Minibinder designs against the UPF0237 protein DRQ18_00665

The target is DRQ18_00665, a bacterial protein of the UPF0237 family, and the sequence used here may cover only one domain of it.

Target sequence: MGLEPTKGKKVIVTVVGKDRPGIVAAMSGKIASFNVNILEISQTILSGYFTMTMVCDLSTGNTDFSTFKQELEREGERIGVRVYVQDEEIFRYTQRI

The starting binder, an 83-residue miniprotein: GPGLRVREKLRSRRASVFVIEMENGRFHVWLVPESQRAAAERFFDDAFPGSSEDYHVRLRLVKSVGSLREARRIAREAVRAYQ

A model of the two together, with the target as the first chain:
Amino acid sequence: MGLEPTKGKKVIVTVVGKDRPGIVAAMSGKIASFNVNILEISQTILSGYFTMTMVCDLSTGNTDFSTFKQELEREGERIGVRVYVQDEEIFRYTQRI
Amino acid sequence: GPGLRVREKLRSRRASVFVIEMENGRFHVWLVPESQRAAAERFFDDAFPGSSEDYHVRLRLVKSVGSLREARRIAREAVRAYQ
């Protein structure tokens, strides 16, 4: 793509499931395979349940949102967790944290 | 194990910084408050701990770079910024 529509584009990846080894490595490895940077990670384990939110920067990657979302959701199915991927343009404009 | 490859760990009074080798050959420099160093180590270990202890960690990417040497330099700069 020769235009700047993907520059600064933030995507929120949320992973939920039963805690077990290898979830972080699988998800972060898949994201890295697209050359997408993870800017921030928040992870909570509560009563054996794994919840992780990753803020990703698609502007550095070699994929579009549709493909990224589909492949991450598929990776989640492979490893037994639920993955949600949302385009979060509001972070770029209204982030005050 | 299936954990992430931690290439370097640095600490100051206020922060810990980790250099992680990613599967695509890049190096990520991560920062956490020093109070969360143990949680971050558990996060990067990515192993099932055999414990049901609750925890929370928040990590921030300082930078992603293509060489370990550059990642180490950035990590040292980041940890000093939080002295």

The site on the target takes in a strand running from N37 to L46, the nearby strand residue M52, a helix face that includes V24, A25, S28, G29 and A32, and loop residues such as D19 to G22 and N35. In the starting complex, the binder's fourth strand lies alongside the target strand, while its first helix and neighboring loops reach toward the target helix. All structures and outcomes here come from computer prediction, and none has been tested by experiment.

Each design is made from the parent sequence, meaning the best one so far, and is compared with it. Replacements are always in the binder.

1. P49A is expected to reduce affinity sharply. Binder P49 sits in a loop and only grazes target D19, yet with alanine there the model cannot place the binder reliably. So faint a contact does not account for the loss. Proline restricts the backbone, and it may hold the shape of the loop that also carries the binder's interface residues D46 and F48. The starting sequence remains the parent.

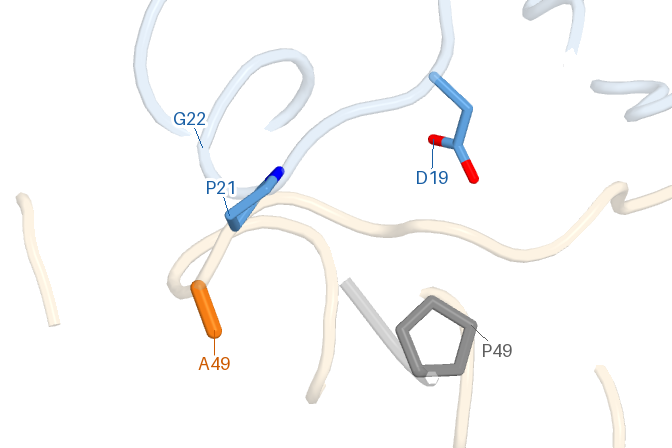
P49A, with the variant laid onto the earlier design's pose near target D19, P21 and G22; the old side chain is gray, the new one orange and the target's residues blue. In every panel, a dashed line is a polar contact in that particular model; the description keeps to bonds found in a majority of the models.

2. With F48W and Y55L together, predicted affinity decreases. Binder F48 rests against the target loop at D19, R20 and P21, whereas the larger tryptophan leaves that loop for target I45. On the fourth strand, L55 keeps the backbone hydrogen bond and nonpolar contact with target I45 but cannot make tyrosine's hydrogen bond to target Q43. Binder H56 also loses its bond to the Q43 backbone, and binder N24 its close contact with target A32. Either replacement could be responsible, and neither is kept.

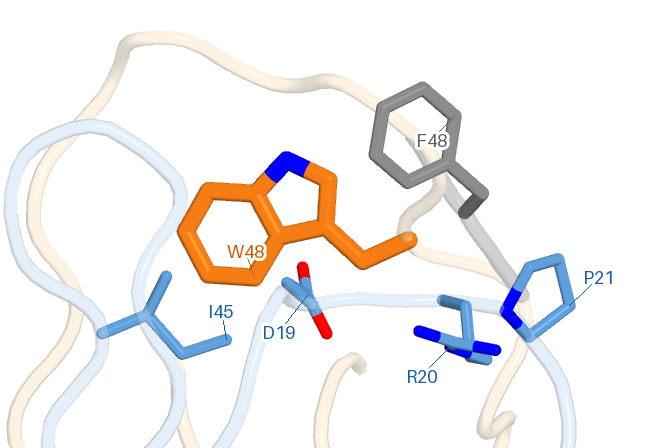
F48W, shown with target D19, R20, P21 and I45.

3. The combination of H28Q, W30F and A81R is expected to enhance affinity. On the third strand, binder H28 hardly reaches target N37, but glutamine forms a hydrogen bond with it, as two amides readily can. Nearby, W30 lies against target I38, L39 and I41, and the smaller F30 retains only I41. Position 81, in the second helix, has no lasting contact with the target before or after, while binder L4 gains one with target S28. The new hydrogen bond is a plausible contributor, though the replacements cannot be judged separately. All three enter the parent sequence.

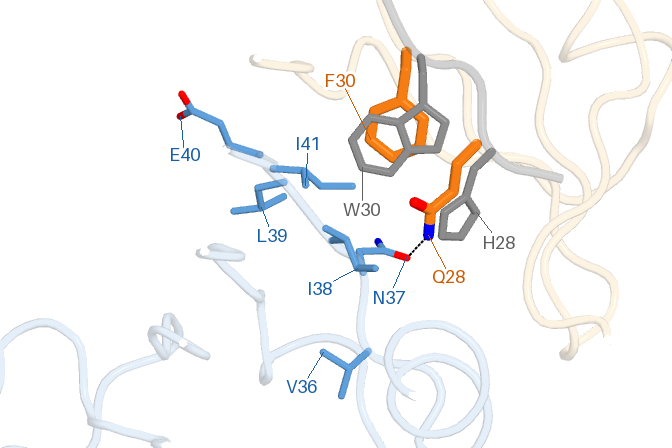
W30F and H28Q, shown with the target stretch from V36 to I41.

4. A design carrying F43L, L59I and L61E is far less likely to bind, by the model. No dependable complex emerges, so only the old contacts can be read. F43, in the binder's first helix, sits against target V24, I41, Q43 and M52, while binder L59 and L61 pair through their backbones with target I41 and L39 and lean on those side chains. The design shrinks an aromatic side chain, changes the branching of a leucine and puts a charge beside a nonpolar residue, any of which could disturb this patch. The parent sequence stays.

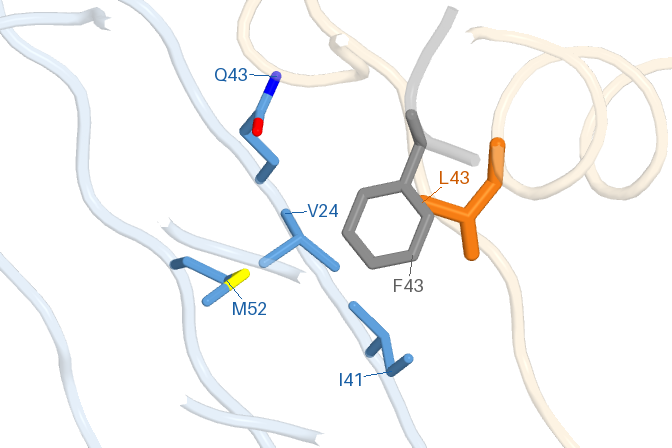
F43L, shown with target V24, I41, Q43 and M52.

5. L59A with L61F is expected to hurt considerably. Binder A59 still makes the backbone hydrogen bond to target I41 but is too short to cover its side chain. F61 keeps the backbone bond to target L39 and spreads across target N37, I38 and L39. The strand pairing survives and the ring touches more of the target, yet that is not enough. The likely costs are a gap beside I41, crowding by the ring, or both, and the pair is dropped.

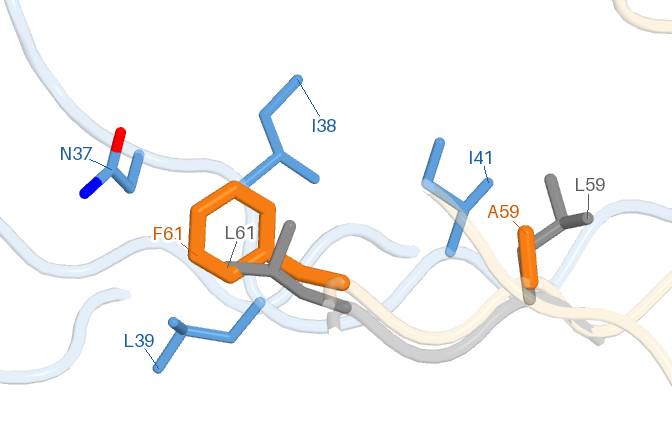
L61F and L59A, shown with target N37, I38, L39 and I41.

6. Predicted affinity decreases steeply with L4M, N24D and Q28Y. On the first strand, binder M4 keeps leucine's contact with target V24 but not with S28. In a binder loop, N24 lies against target A32 and hydrogen bonds to its backbone and to target N35, whereas D24 only brushes them. Aspartate lacks the amide group that lets asparagine donate a hydrogen bond, which may explain this. Y28 gives up the bond to target N37, and binder M22 and E23 lose contact with the target helix. The blame cannot be assigned to one replacement, and the parent sequence is retained.

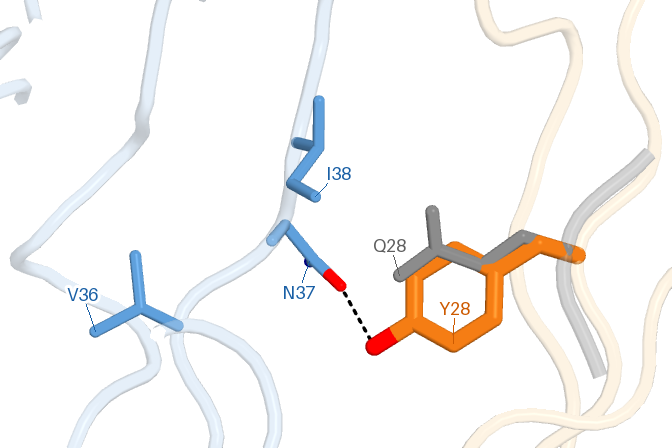
Q28Y, shown with target V36, N37 and I38.

7. Y55K leaves predicted affinity about the same. Lysine preserves the backbone hydrogen bond to target I45, and its long carbon chain lies against that residue in place of the ring. The hydrogen bond to target Q43 disappears, and binder L4 shifts from target S28 to A25. Neither the ring nor the bond to Q43 appears essential, but with no gain the parent sequence keeps Y55.

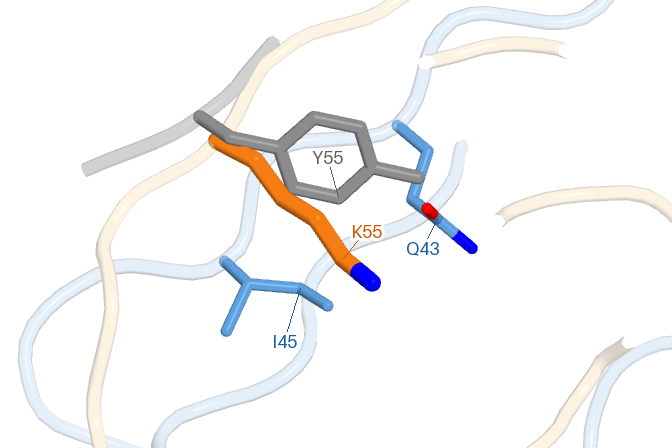
Y55K, shown with target Q43 and I45.

8. Y55R is expected to help. Like lysine, arginine holds the backbone bond and side-chain contact with target I45 and lacks tyrosine's bond to target Q43 in this complex. The contacts therefore do not explain its advantage, and positive charge alone is an unlikely reason, since lysine brings no gain. Its longer reach and flat guanidinium group may suit the position better. R55 is carried forward.

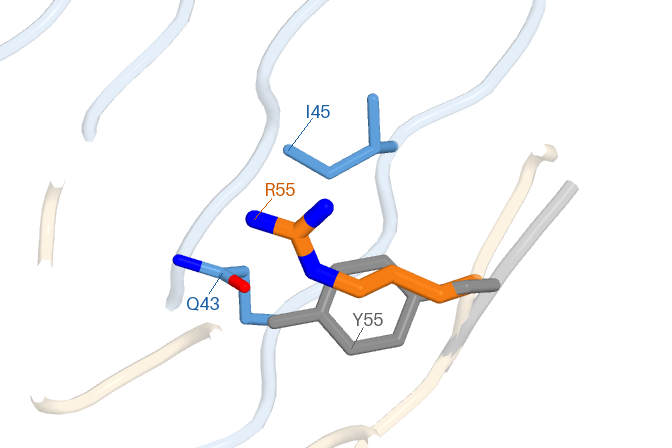
Y55R, shown with target Q43 and I45.

9. L4A, D46N and R55K together are expected to reduce affinity greatly. The model finds no convincing arrangement of the two proteins. In the parent sequence, binder D46 sits against target G22 and V24 and hydrogen bonds to the backbone of G22, V24 and A25, where the target helix begins. A carboxylate suits the exposed backbone NH groups at the start of a helix, and neutral asparagine should do so less well. Alanine also removes most of the side chain that meets target V24 and S28, and K55 undoes the previous gain. D46N is a reasonable suspect but is not tested alone, and none of the three is kept.

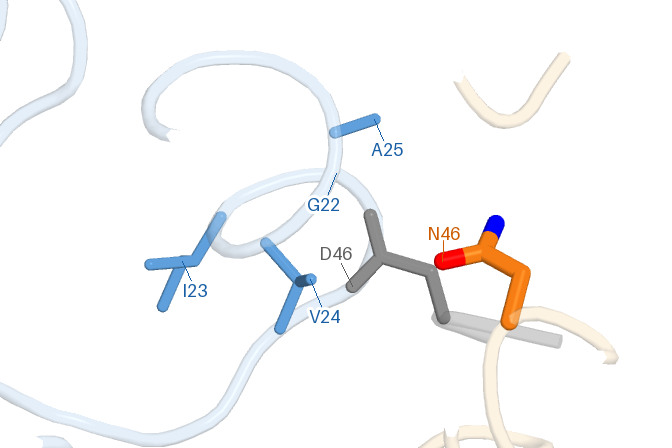
D46N, shown with target G22, I23, V24 and A25.

10. N24D, P49L and R58F make the binder much less likely to bind, by the model. Again its position on the target is uncertain. Binder R58, on the fourth strand, forms a salt bridge with target E40 that phenylalanine cannot make. The design also alters N24, which bonds to target N35, and removes the proline beside target D19. Since P49A alone is very damaging in design 1, losing the proline might be sufficient, so the worth of the salt bridge stays open. The parent sequence is unchanged.

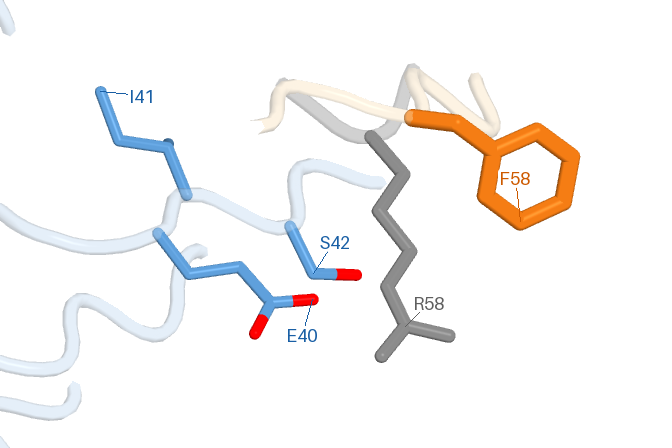
R58F, with the variant laid onto the earlier design's pose near target E40, I41 and S42.

11. With L4M alone, predicted affinity increases. Binder L4 touches target V24 and S28, while methionine keeps only S28, and binder M22 loses contact with target A32. These contacts offer no explanation for the gain, though a flexible, unbranched side chain may settle more easily against the helix. The result suggests that the loss in design 6 owes more to N24D or Q28Y, which accompany L4M there. M4 joins the parent sequence.

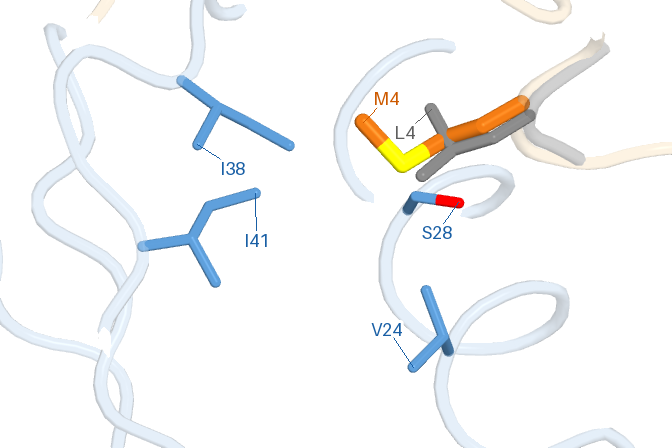
L4M, shown with target V24, S28, I38 and I41.

12. F43S is expected to hurt badly. The binder's phenylalanine spans target V24, I41, Q43 and M52, linking the target's helix and sheet, whereas serine offers only a hydrogen bond to Q43. Binder F30 also loses contact with target I41. New contacts from binder D46 to the target I23 backbone and from binder V57 to target Q43 do not compensate. This single replacement indicates that the largely nonpolar patch needs a bulky hydrophobic side chain, and F43 stays.

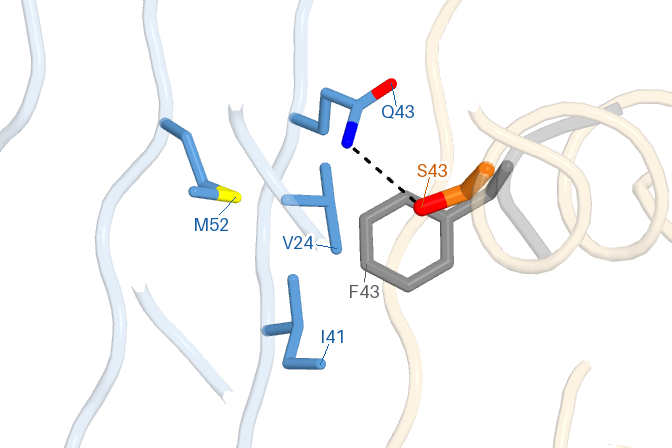
F43S, shown with target V24, I41, Q43 and M52.

13. V57A is expected to have little effect on affinity. Binder position 57 meets target Q43 through a backbone hydrogen bond, which alanine makes as valine does. A hydrogen bond from binder R55 to target Q43, present in the current parent complex, is lost at no evident cost. The backbone seems to do the work at this strand position. The parent sequence keeps V57.

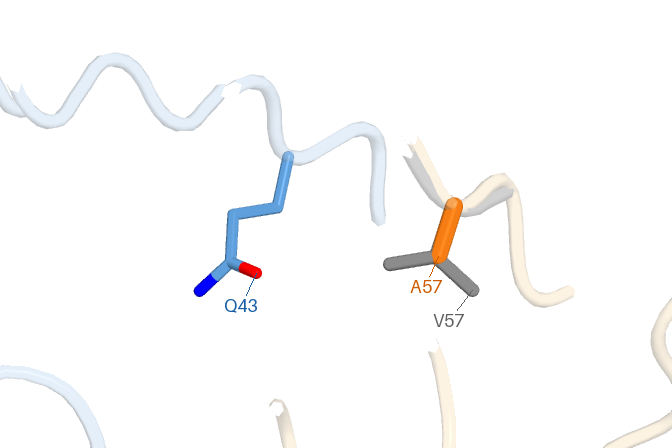
V57A, shown with target Q43.

14. Q28F, F43L and R55Y are together expected to reduce affinity. Binder F28 trades the hydrogen bond to target N37 for contact with N37 and I38. L43 still reaches target V24 and Q43 but not I41 or M52, consistent with a need for bulk there. Y55 makes the same contacts as arginine, although it reverses the gain of design 8. Elsewhere, binder M4, M22 and F48 gain contact with target I41, A32 and D19 respectively, without rescuing the design. Each replacement could contribute to the loss, and all are discarded.

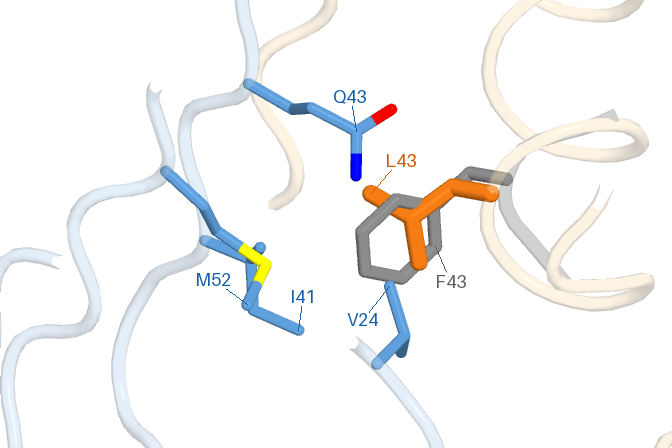
F43L, shown with target V24, I41, Q43 and M52.

15. After L61S, predicted affinity is essentially unchanged. Serine keeps the backbone bond and contact with target L39, losing leucine's contact with target I38. Binder Q28 stays against target N37 but moves its hydrogen bond to the I38 backbone, and binder R60 loses contact with target E40. Position 61 evidently does not need a large nonpolar side chain. That points toward position 59 in designs 4 and 5, although glutamate or phenylalanine at 61 could be harmful in ways serine is not. L61 remains in the parent sequence.

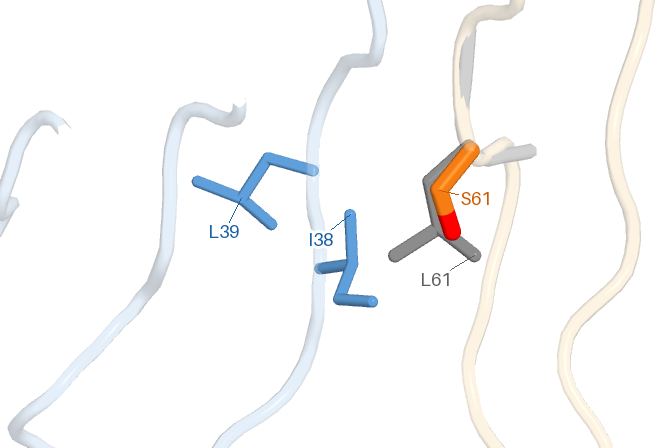
L61S, shown with target I38 and L39.

16. With E23A and V32A, the binder is more likely to bind, by the model. Binder E23, in a loop, lies against target G29, and alanine only skims target G29 and A32. Position 32, on the binder's third strand, makes no steady contact with the target either way, and binder R55 loses its bond to target Q43. The contacts leave the gain unexplained. Removing a charged side chain from the helix face might help, as might a change within the binder's own fold. Both replacements are carried forward.

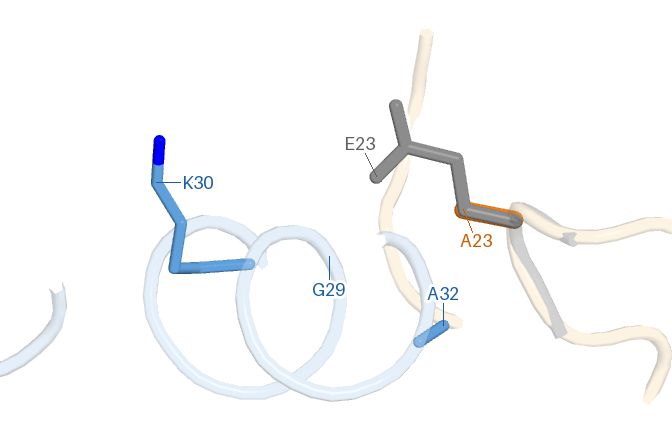
E23A, shown with target G29, K30 and A32.

17. N24S, Q28I and S64Q bring a large decrease in predicted affinity. Binder S24 appears too short to keep asparagine's hydrogen bonds to target A32 and N35, and I28 cannot form glutamine's bond to target N37. On the fourth strand, Q64 now reaches N37 and bonds to it, and binder R55 regains its bond to target Q43, but binder D46 loses its backbone bond to target G22. As in design 6, disturbing both amides at positions 24 and 28 accompanies a large loss, though their shares are unknown. The design is not kept.

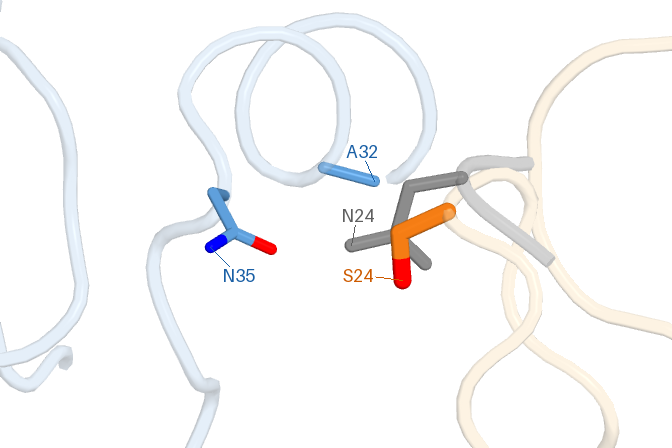
N24S, shown with target A32 and N35.

The best sequence overall is design 16, which carries L4M, E23A, H28Q, W30F, V32A, Y55R and A81R. It is predicted to bind far better than the starting design, and the model is confident about its interface.

Final sequence: GPGMRVREKLRSRRASVFVIEMANGRFQVFLAPESQRAAAERFFDDAFPGSSEDRHVRLRLVKSVGSLREARRIAREAVRRYQ

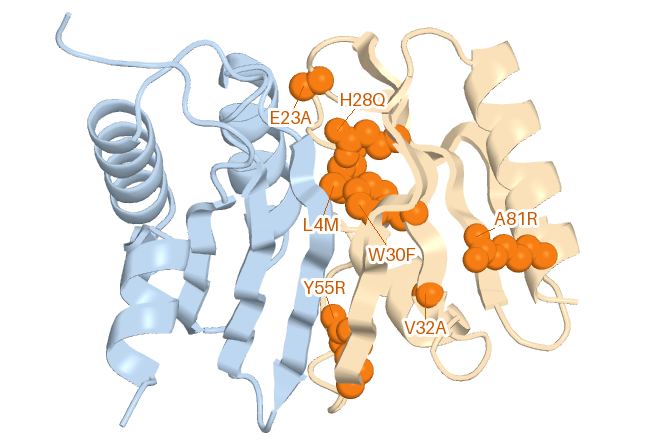
The whole final complex, with the target in pale blue, the binder in pale orange and the side chains that differ from the start as orange spheres.

The predictions favor a binder that extends the target's sheet, with backbone hydrogen bonds from binder positions 55, 57, 59 and 61 to target I45, Q43, I41 and L39. Arginine is the best side chain tried at 55, while 57 tolerates alanine and 61 tolerates serine. Beside this strand, the predictions favor a large hydrophobic residue, F43, against target V24, I41, Q43 and M52, with L59 and F30 also covering I41. Methionine is preferred to leucine at position 4, against the target helix.

Around that core, the best design places an aspartate, D46, at the start of the target helix, the amides N24 and Q28 at target A32, N35 and N37, and R58 opposite target E40. Support for these is less direct, since they are changed only in combination. The predictions argue most clearly against a small polar residue at binder position 43 and against losing P49, which scarcely touches the target but may shape its loop. They also caution against replacing L59 or N24 and against hydrophobic side chains at 28, all of which appear only in designs with lower predicted affinity.